Single-residue swaps in a nanobody against a DUF262 domain-containing protein

The target is a DUF262 domain-containing protein from Spirochaetota bacterium.

Target sequence, numbered from 1: MSQNKQLNRIKWKYVQKVNIPTNVKNFLWDEDTVAPLEKLILRVLQYGNFDQIKYIYSTYPEETTDIINRYSDIRRGVKFWIVYWNKLHGHKYH

Starting nanobody, numbered from 1: DVQLVESGGGVVQPGGSLRLSCVASGYTSGIKVTGWYRQAPGKEREKVAHIPDLNNTLYADSAKGRFTISRDESKNTVYLQMNSLRPEDTAAYYCRAIDTSRLETYWGQGTLVTVSS

The predicted pose of the binder on its target:
Amino acid sequence: MSQNKQLNRIKWKYVQKVNIPTNVKNFLWDEDTVAPLEKLILRVLQYGNFDQIKYIYSTYPEETTDIINRYSDIRRGVKFWIVYWNKLHGHKYH
Amino acid sequence: DVQLVESGGGVVQPGGSLRLSCVASGYTSGIKVTGWYRQAPGKEREKVAHIPDLNNTLYADSAKGRFTISRDESKNTVYLQMNSLRPEDTAAYYCRAIDTSRLETYWGQGTLVTVSS
Repeated sequence: MSQNKQLNRIKWKYVQKVNIPTNVKNFLWDEDTVAPLEKLILRVLQYGNFDQIKYIYSTYPEETTDIINRYSDIRRGVKFWIVYWNKLHGHKYH
Repeated sequence: DVQLVESGGGVVQPGGSLRLSCVASGYTSGIKVTGWYRQAPGKEREKVAHIPDLNNTLYADSAKGRFTISRDESKNTVYLQMNSLRPEDTAAYYCRAIDTSRLETYWGQGTLVTVSS
């Protein structure tokens, strides 16, 4: 059971492939035009500057929030900003 | 100020179809309608379909194969085509827009979909 060789694949939740936005394409050097959504978000959170991280959060806010809660190695400043932005948008009505 | 107006909800029998529309009006510069959410009584609001740009569409597992999200850029309108409707699809449906520069989220007032025999 536990010897299954999935070790070279990360168990991602958001496996749907999405077109890679031009402004973050350089973080997906090992992909052509599309990438799994979880990989895209992870690469932007790892390597992106503030504007690129803001962009990925605004485009995929629920997925980005879920990812920062599941991965312990997200840069602390990035996690802080995502949590902060969630508070700003957390008052939803109707 | 931005307003999102949903339309197209109603009462339909199981197996039926509805087409929801969401039009953004008011000061819409920099505002992009990006998705549809739904909320049944006593439940949390859940994402149903998401169209972050013209080349990407994402669906909840419960919607795949039955629902199609699309956008008409010329009308600043996003649609949700719902086919093969089931009683568990009964909910208030809300569209969402975001201002990517200010990180502000906008919600419509909702349109009610009732699927009952």

The structures and the binding outcomes alike are computed, and no laboratory measurement stands behind any of them.

Design 1. Swapped into the baseline, the I98S change is predicted to leave binding to the target about the same, so the baseline keeps I98. This CDR3 residue packs against the target's S58, and S98 makes only slight contact there. Serine is smaller and more polar than isoleucine, which probably explains the thinner contact, yet the loss carries no predicted cost.

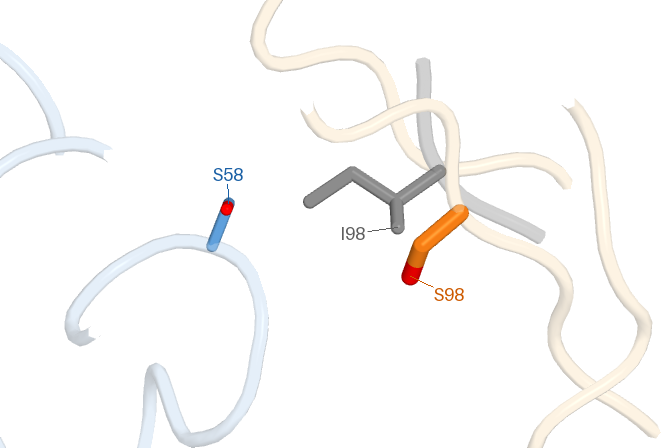
Close-up of I98S near target residue S58, with the old side chain in gray, the new one in orange and the target in blue. Only one of the repeated predictions is pictured each time, with dashes for its possible hydrogen bonds; some don't hold up in repeat predictions, and the text doesn't count them.

Design 2. S101Y, also in CDR3, is evaluated for its effect on binding to the target, and the predicted call is neutral. The baseline is unchanged. The binder's backbone at position 101 hydrogen-bonds to the target's K54, and it still does so with tyrosine in place. Because the backbone makes this bond, the side chain can probably change without disturbing it.

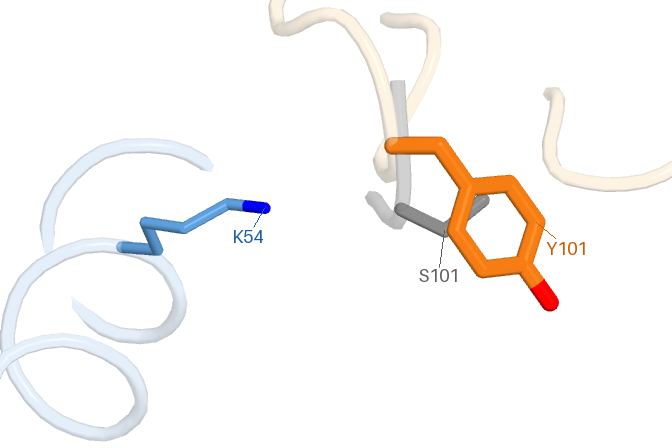
Close-up of S101Y near target residue K54.

Design 3. In the R102K variant, recognition of the target is predicted to be about equal to that of the baseline, which stays as it is. R102 sits in CDR3 but has no steady contact with the target, and K102 only just reaches the target's H89. Both side chains are positively charged, so little changes in chemistry either.

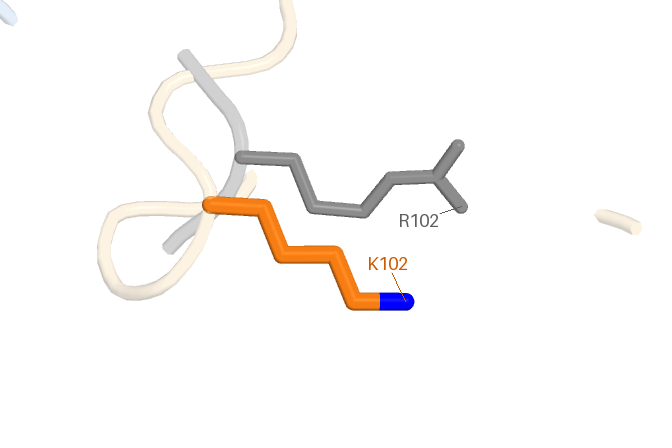
Close-up of R102K, where no target residue is close enough to be drawn.

Design 4. The N55D variant is expected to bind the target about as well as the baseline, and it is not carried forward. N55, in CDR2, lies at the edge of the interface with a marginal contact to the target's N19, and D55 keeps just that. The swap adds a negative charge where little depends on it. In the model, the backbone of the binder's L103 also loses its hydrogen bond to the target's H89, with no visible effect on the outcome.

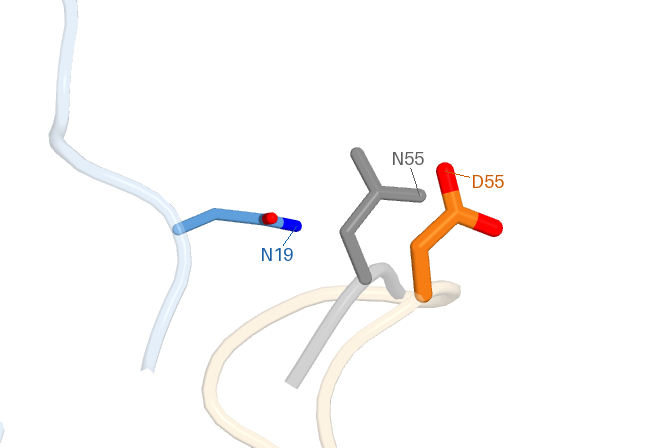
Close-up of N55D near target residue N19.

Design 5. In comparison to the baseline, the binder carrying P52Y shows a predicted loss of affinity for the target, so P52 stays. In CDR2, P52 packs against the target's Y60. The model cannot place Y52 with confidence, so its contacts cannot be read. Size is a likely reason: tyrosine is much bulkier than proline and may not fit in the same space.

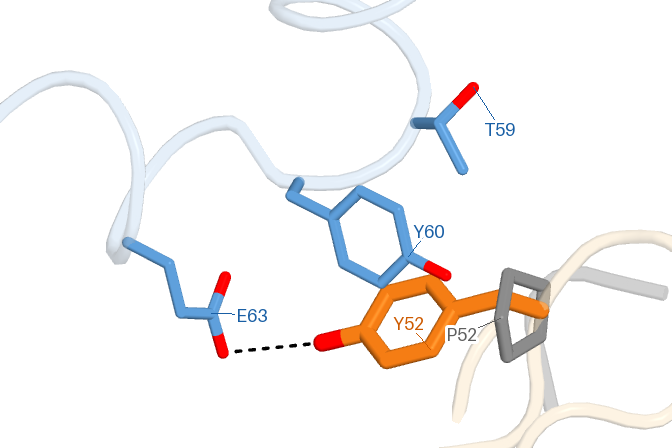
Close-up of P52Y near target residues T59, Y60 and E63.

Design 6. What the S101T variant does to predicted binding, relative to the baseline, is improve it, and T101 joins the baseline. The backbone bond from position 101 to the target's K54 is the same as before. Elsewhere, the binder's Y106 now packs on the target's H94, while its R96 no longer packs on P61. One contact gained and one lost do not explain the improvement.

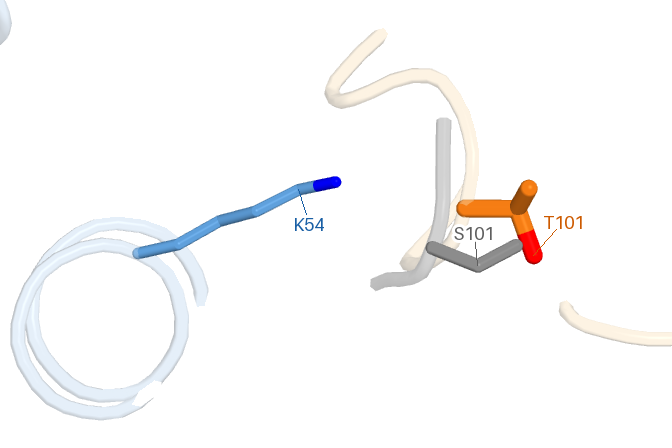
Close-up of S101T near target residue K54.

Design 7. Swapped into the baseline, the L58T change is predicted to impair binding to the target severely, and L58 is kept. This CDR2 leucine packs on the target's Q16 and Y60. T58 has no reliable position in the model. Threonine is smaller and more polar, so it probably cannot supply the hydrophobic surface that leucine offers here.

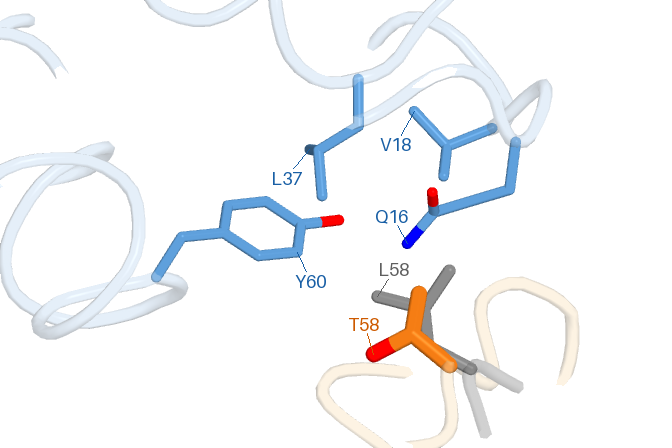
Close-up of L58T near target residues Q16, V18, L37 and Y60.

Design 8. L103M is evaluated for its effect on binding to the target, and the predicted call is strongly unfavorable. The baseline keeps L103, a CDR3 residue that packs on the target's K54, Y57, S58 and W85. Methionine is hydrophobic too, but the model does not settle on a position for it. Hydrophobicity alone therefore seems insufficient, and the shape of leucine's side chain may matter as well.

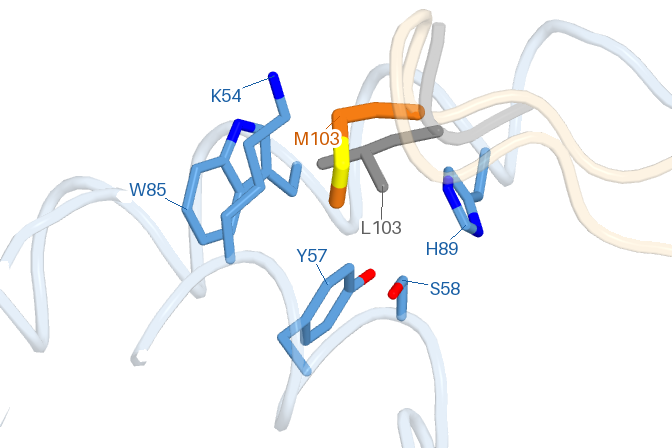
Close-up of L103M near target residues K54, Y57, S58, W85 and H89.

Design 9. In the I98V variant, recognition of the target is predicted to be poorer than in the baseline, so I98 remains. Valine is slightly shorter than isoleucine, and its contact with the target's S58 is faint. That alone is a weak explanation, since I98S thins the same contact at no predicted cost. Elsewhere, the binder's N56 gains packing on the target's N19 and Y106 loses its packing on H94, which leaves the cause open.

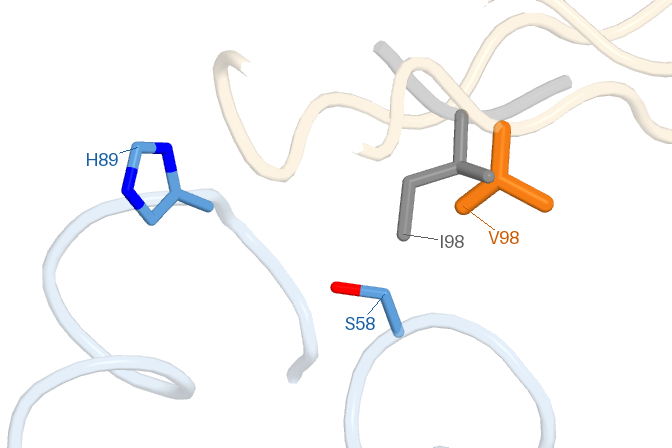
Close-up of I98V near target residues S58 and H89.

Design 10. The L103G variant is expected to bind the target less tightly than the baseline, and L103 stays. Glycine has no side chain to pack on the target's K54, Y57, S58 and W85, which probably accounts for the loss. The model is unsure where G103 lies. The predicted drop is smaller than for L103M, a difference the contacts do not explain.

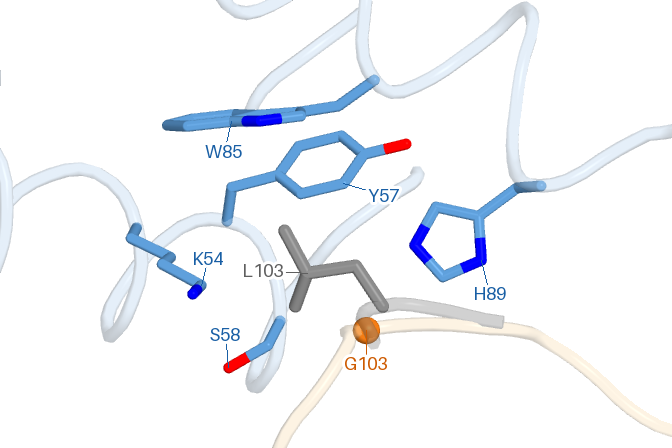
Close-up of L103G, laid onto the earlier design's pose, near target residues K54, Y57, S58, W85 and H89.

Design 11. In comparison to the baseline, the binder carrying P52A shows a large predicted gain in affinity for the target, and A52 joins the baseline. The residue itself gives up its packing on the target's Y60 and only grazes T59. Its neighbors change more: V33 now packs on the target's T59, N56 on N19 and L58 on L37. In exchange, H50 loses its hydrogen bond to the backbone of T59, and Y106 its packing on H94. The smaller side chain may give the residues around it room to settle against the target.

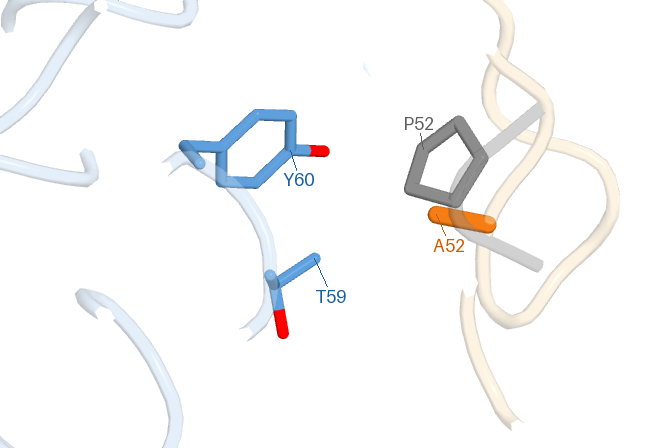
Close-up of P52A near target residues T59 and Y60.

Design 12. What the T100N variant does to predicted binding, relative to the baseline, is reduce it, so T100 stays. This CDR3 residue packs on the target's S58, and N100 keeps that packing while adding a hydrogen bond to S58. H50 regains its bond to the backbone of T59 and A52 packs on Y60, but V33 loses T59. The contacts do not account for the decline; an added hydrogen bond does not guarantee better predicted binding.

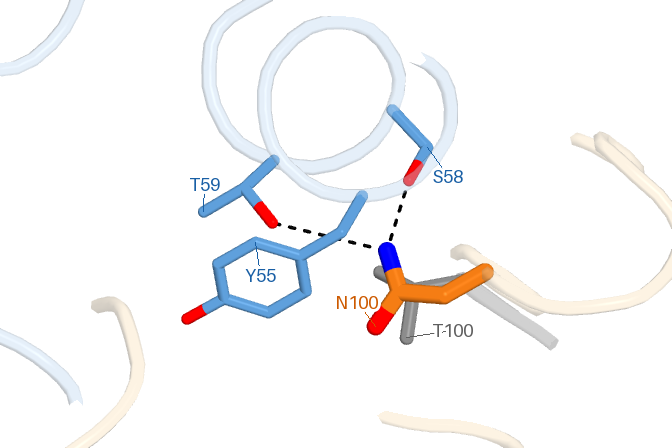
Close-up of T100N near target residues Y55, S58 and T59.

Design 13. Swapped into the baseline, the T101I change is predicted to leave binding to the target about the same, and T101 is retained. The backbone bond to the target's K54 persists. Isoleucine lacks threonine's hydroxyl, so that group is probably not essential here.

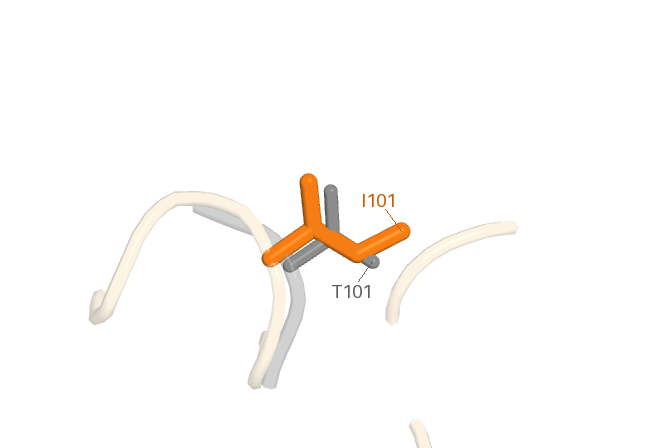
Close-up of T101I, where no target residue is close enough to be drawn.

Design 14. T105F is evaluated for its effect on binding to the target, and the predicted call is favorable. F105 joins the baseline. In CDR3, T105 makes only a glancing contact with the target's K92, whereas F105 packs on Y57, P61 and H89. Phenylalanine's large aromatic surface is the likely reason, since it can cover residues that threonine leaves untouched.

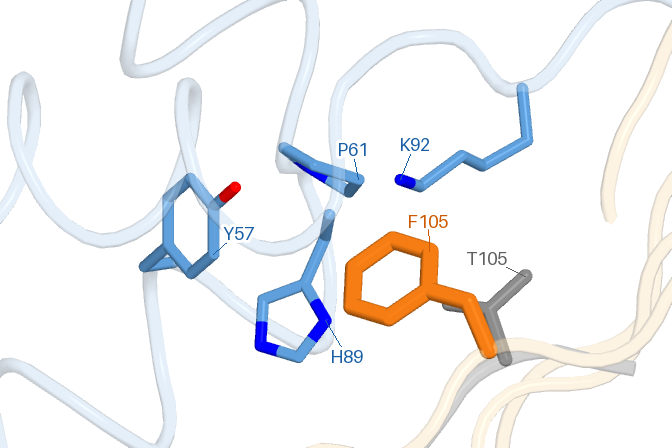
Close-up of T105F near target residues Y57, P61, H89 and K92.

Design 15. In the T100L variant, recognition of the target is predicted to be poorer than in the baseline, which keeps T100. L100 has only a faint contact with the target's S58. H50 bonds to the backbone of T59, A52 packs on Y60 and N56 bonds to Y60, but V33 loses T59 and I98 loses P61. Leucine's hydrophobic side chain may suit the polar serine poorly, though T100N shows that polarity alone does not rescue this position.

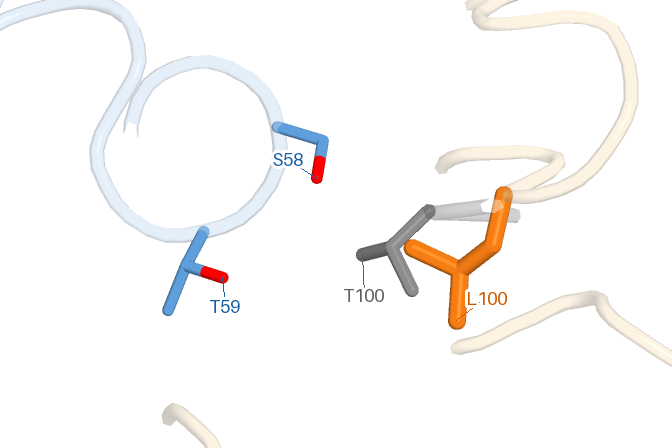
Close-up of T100L near target residues S58 and T59.

Design 16. The I98Y variant is expected to bind the target less tightly than the baseline, and I98 stays. Y98 still packs on the target's S58 but no longer on P61. Nearby, T101 loses its backbone bond to K54, and L103 its packing on Y57 and S58. Tyrosine's bulk probably disturbs this stretch of CDR3.

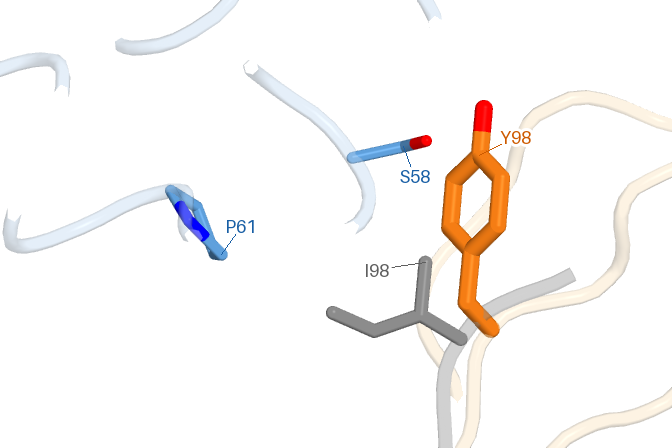
Close-up of I98Y near target residues S58 and P61.

Design 17. In comparison to the baseline, the binder carrying N56W shows a large predicted loss of affinity for the target, so N56 is kept. In CDR2, the N56 side chain hydrogen-bonds to both the side chain and the backbone of the target's N19, and packs on V18 and N19. W56 keeps the packing and adds V34, but both bonds are gone. L54 also loses its contacts with N19, and V33 loses T59, while R96 gains P61. Tryptophan lacks asparagine's amide group, which probably explains the lost bonds.

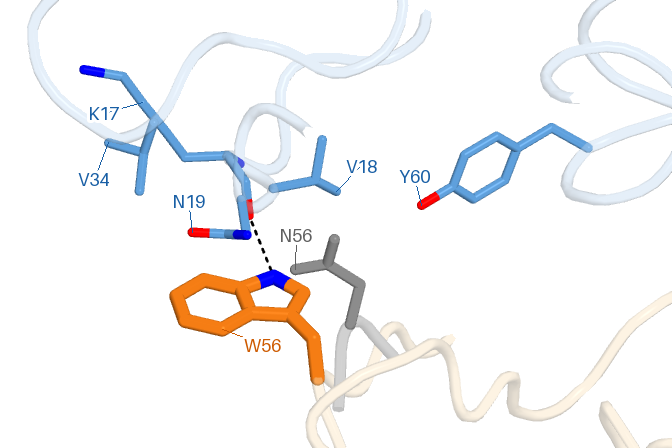
Close-up of N56W near target residues K17, V18, N19, V34 and Y60.

The best design overall carries P52A, S101T and T105F, and is predicted to bind far better than the starting nanobody.

Final nanobody: DVQLVESGGGVVQPGGSLRLSCVASGYTSGIKVTGWYRQAPGKEREKVAHIADLNNTLYADSAKGRFTISRDESKNTVYLQMNSLRPEDTAAYYCRAIDTTRLEFYWGQGTLVTVSS

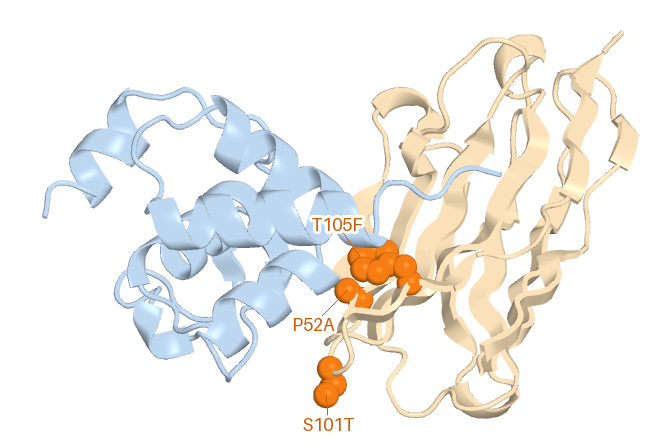
The whole final complex, with the target in pale blue, the binder in pale orange and the side chains that differ from the start as orange spheres.

What this target wants from a binder

The predictions favor hydrophobic side chains at two binder positions. Leucine at 58 covers the target's Q16, L37, Y60 and E63, and leucine at 103 covers K54, Y57, S58, W85 and H89. Threonine at 58, and methionine or glycine at 103, are all predicted to cost binding. Position 105 favors a large aromatic that reaches Y57, P61 and H89.

Position 56 favors asparagine, whose side chain bonds to the target's N19; a bulky aromatic that drops those bonds is best avoided. Position 52 favors a small side chain: alanine is predicted to beat proline, and tyrosine to do worse.

Threonine is the best choice tried at 100, where both asparagine and leucine lose ground. At 98, isoleucine is a sound default: valine and tyrosine are predicted to be worse, while serine came out even in an earlier baseline. Position 101 is tolerant because its contact comes from the backbone, with threonine modestly preferred over serine for reasons the contacts do not show. Positions 55 and 102 have little influence in the swaps tried.

The target's acidic pair, E62 and E63, appears to call for positive charge. The binder's K47 forms salt bridges with both and R96 with E62, while Y37 hydrogen-bonds to E62. None of these three was varied, so their importance is inferred from the modelled contacts alone, but keeping them is the cautious choice.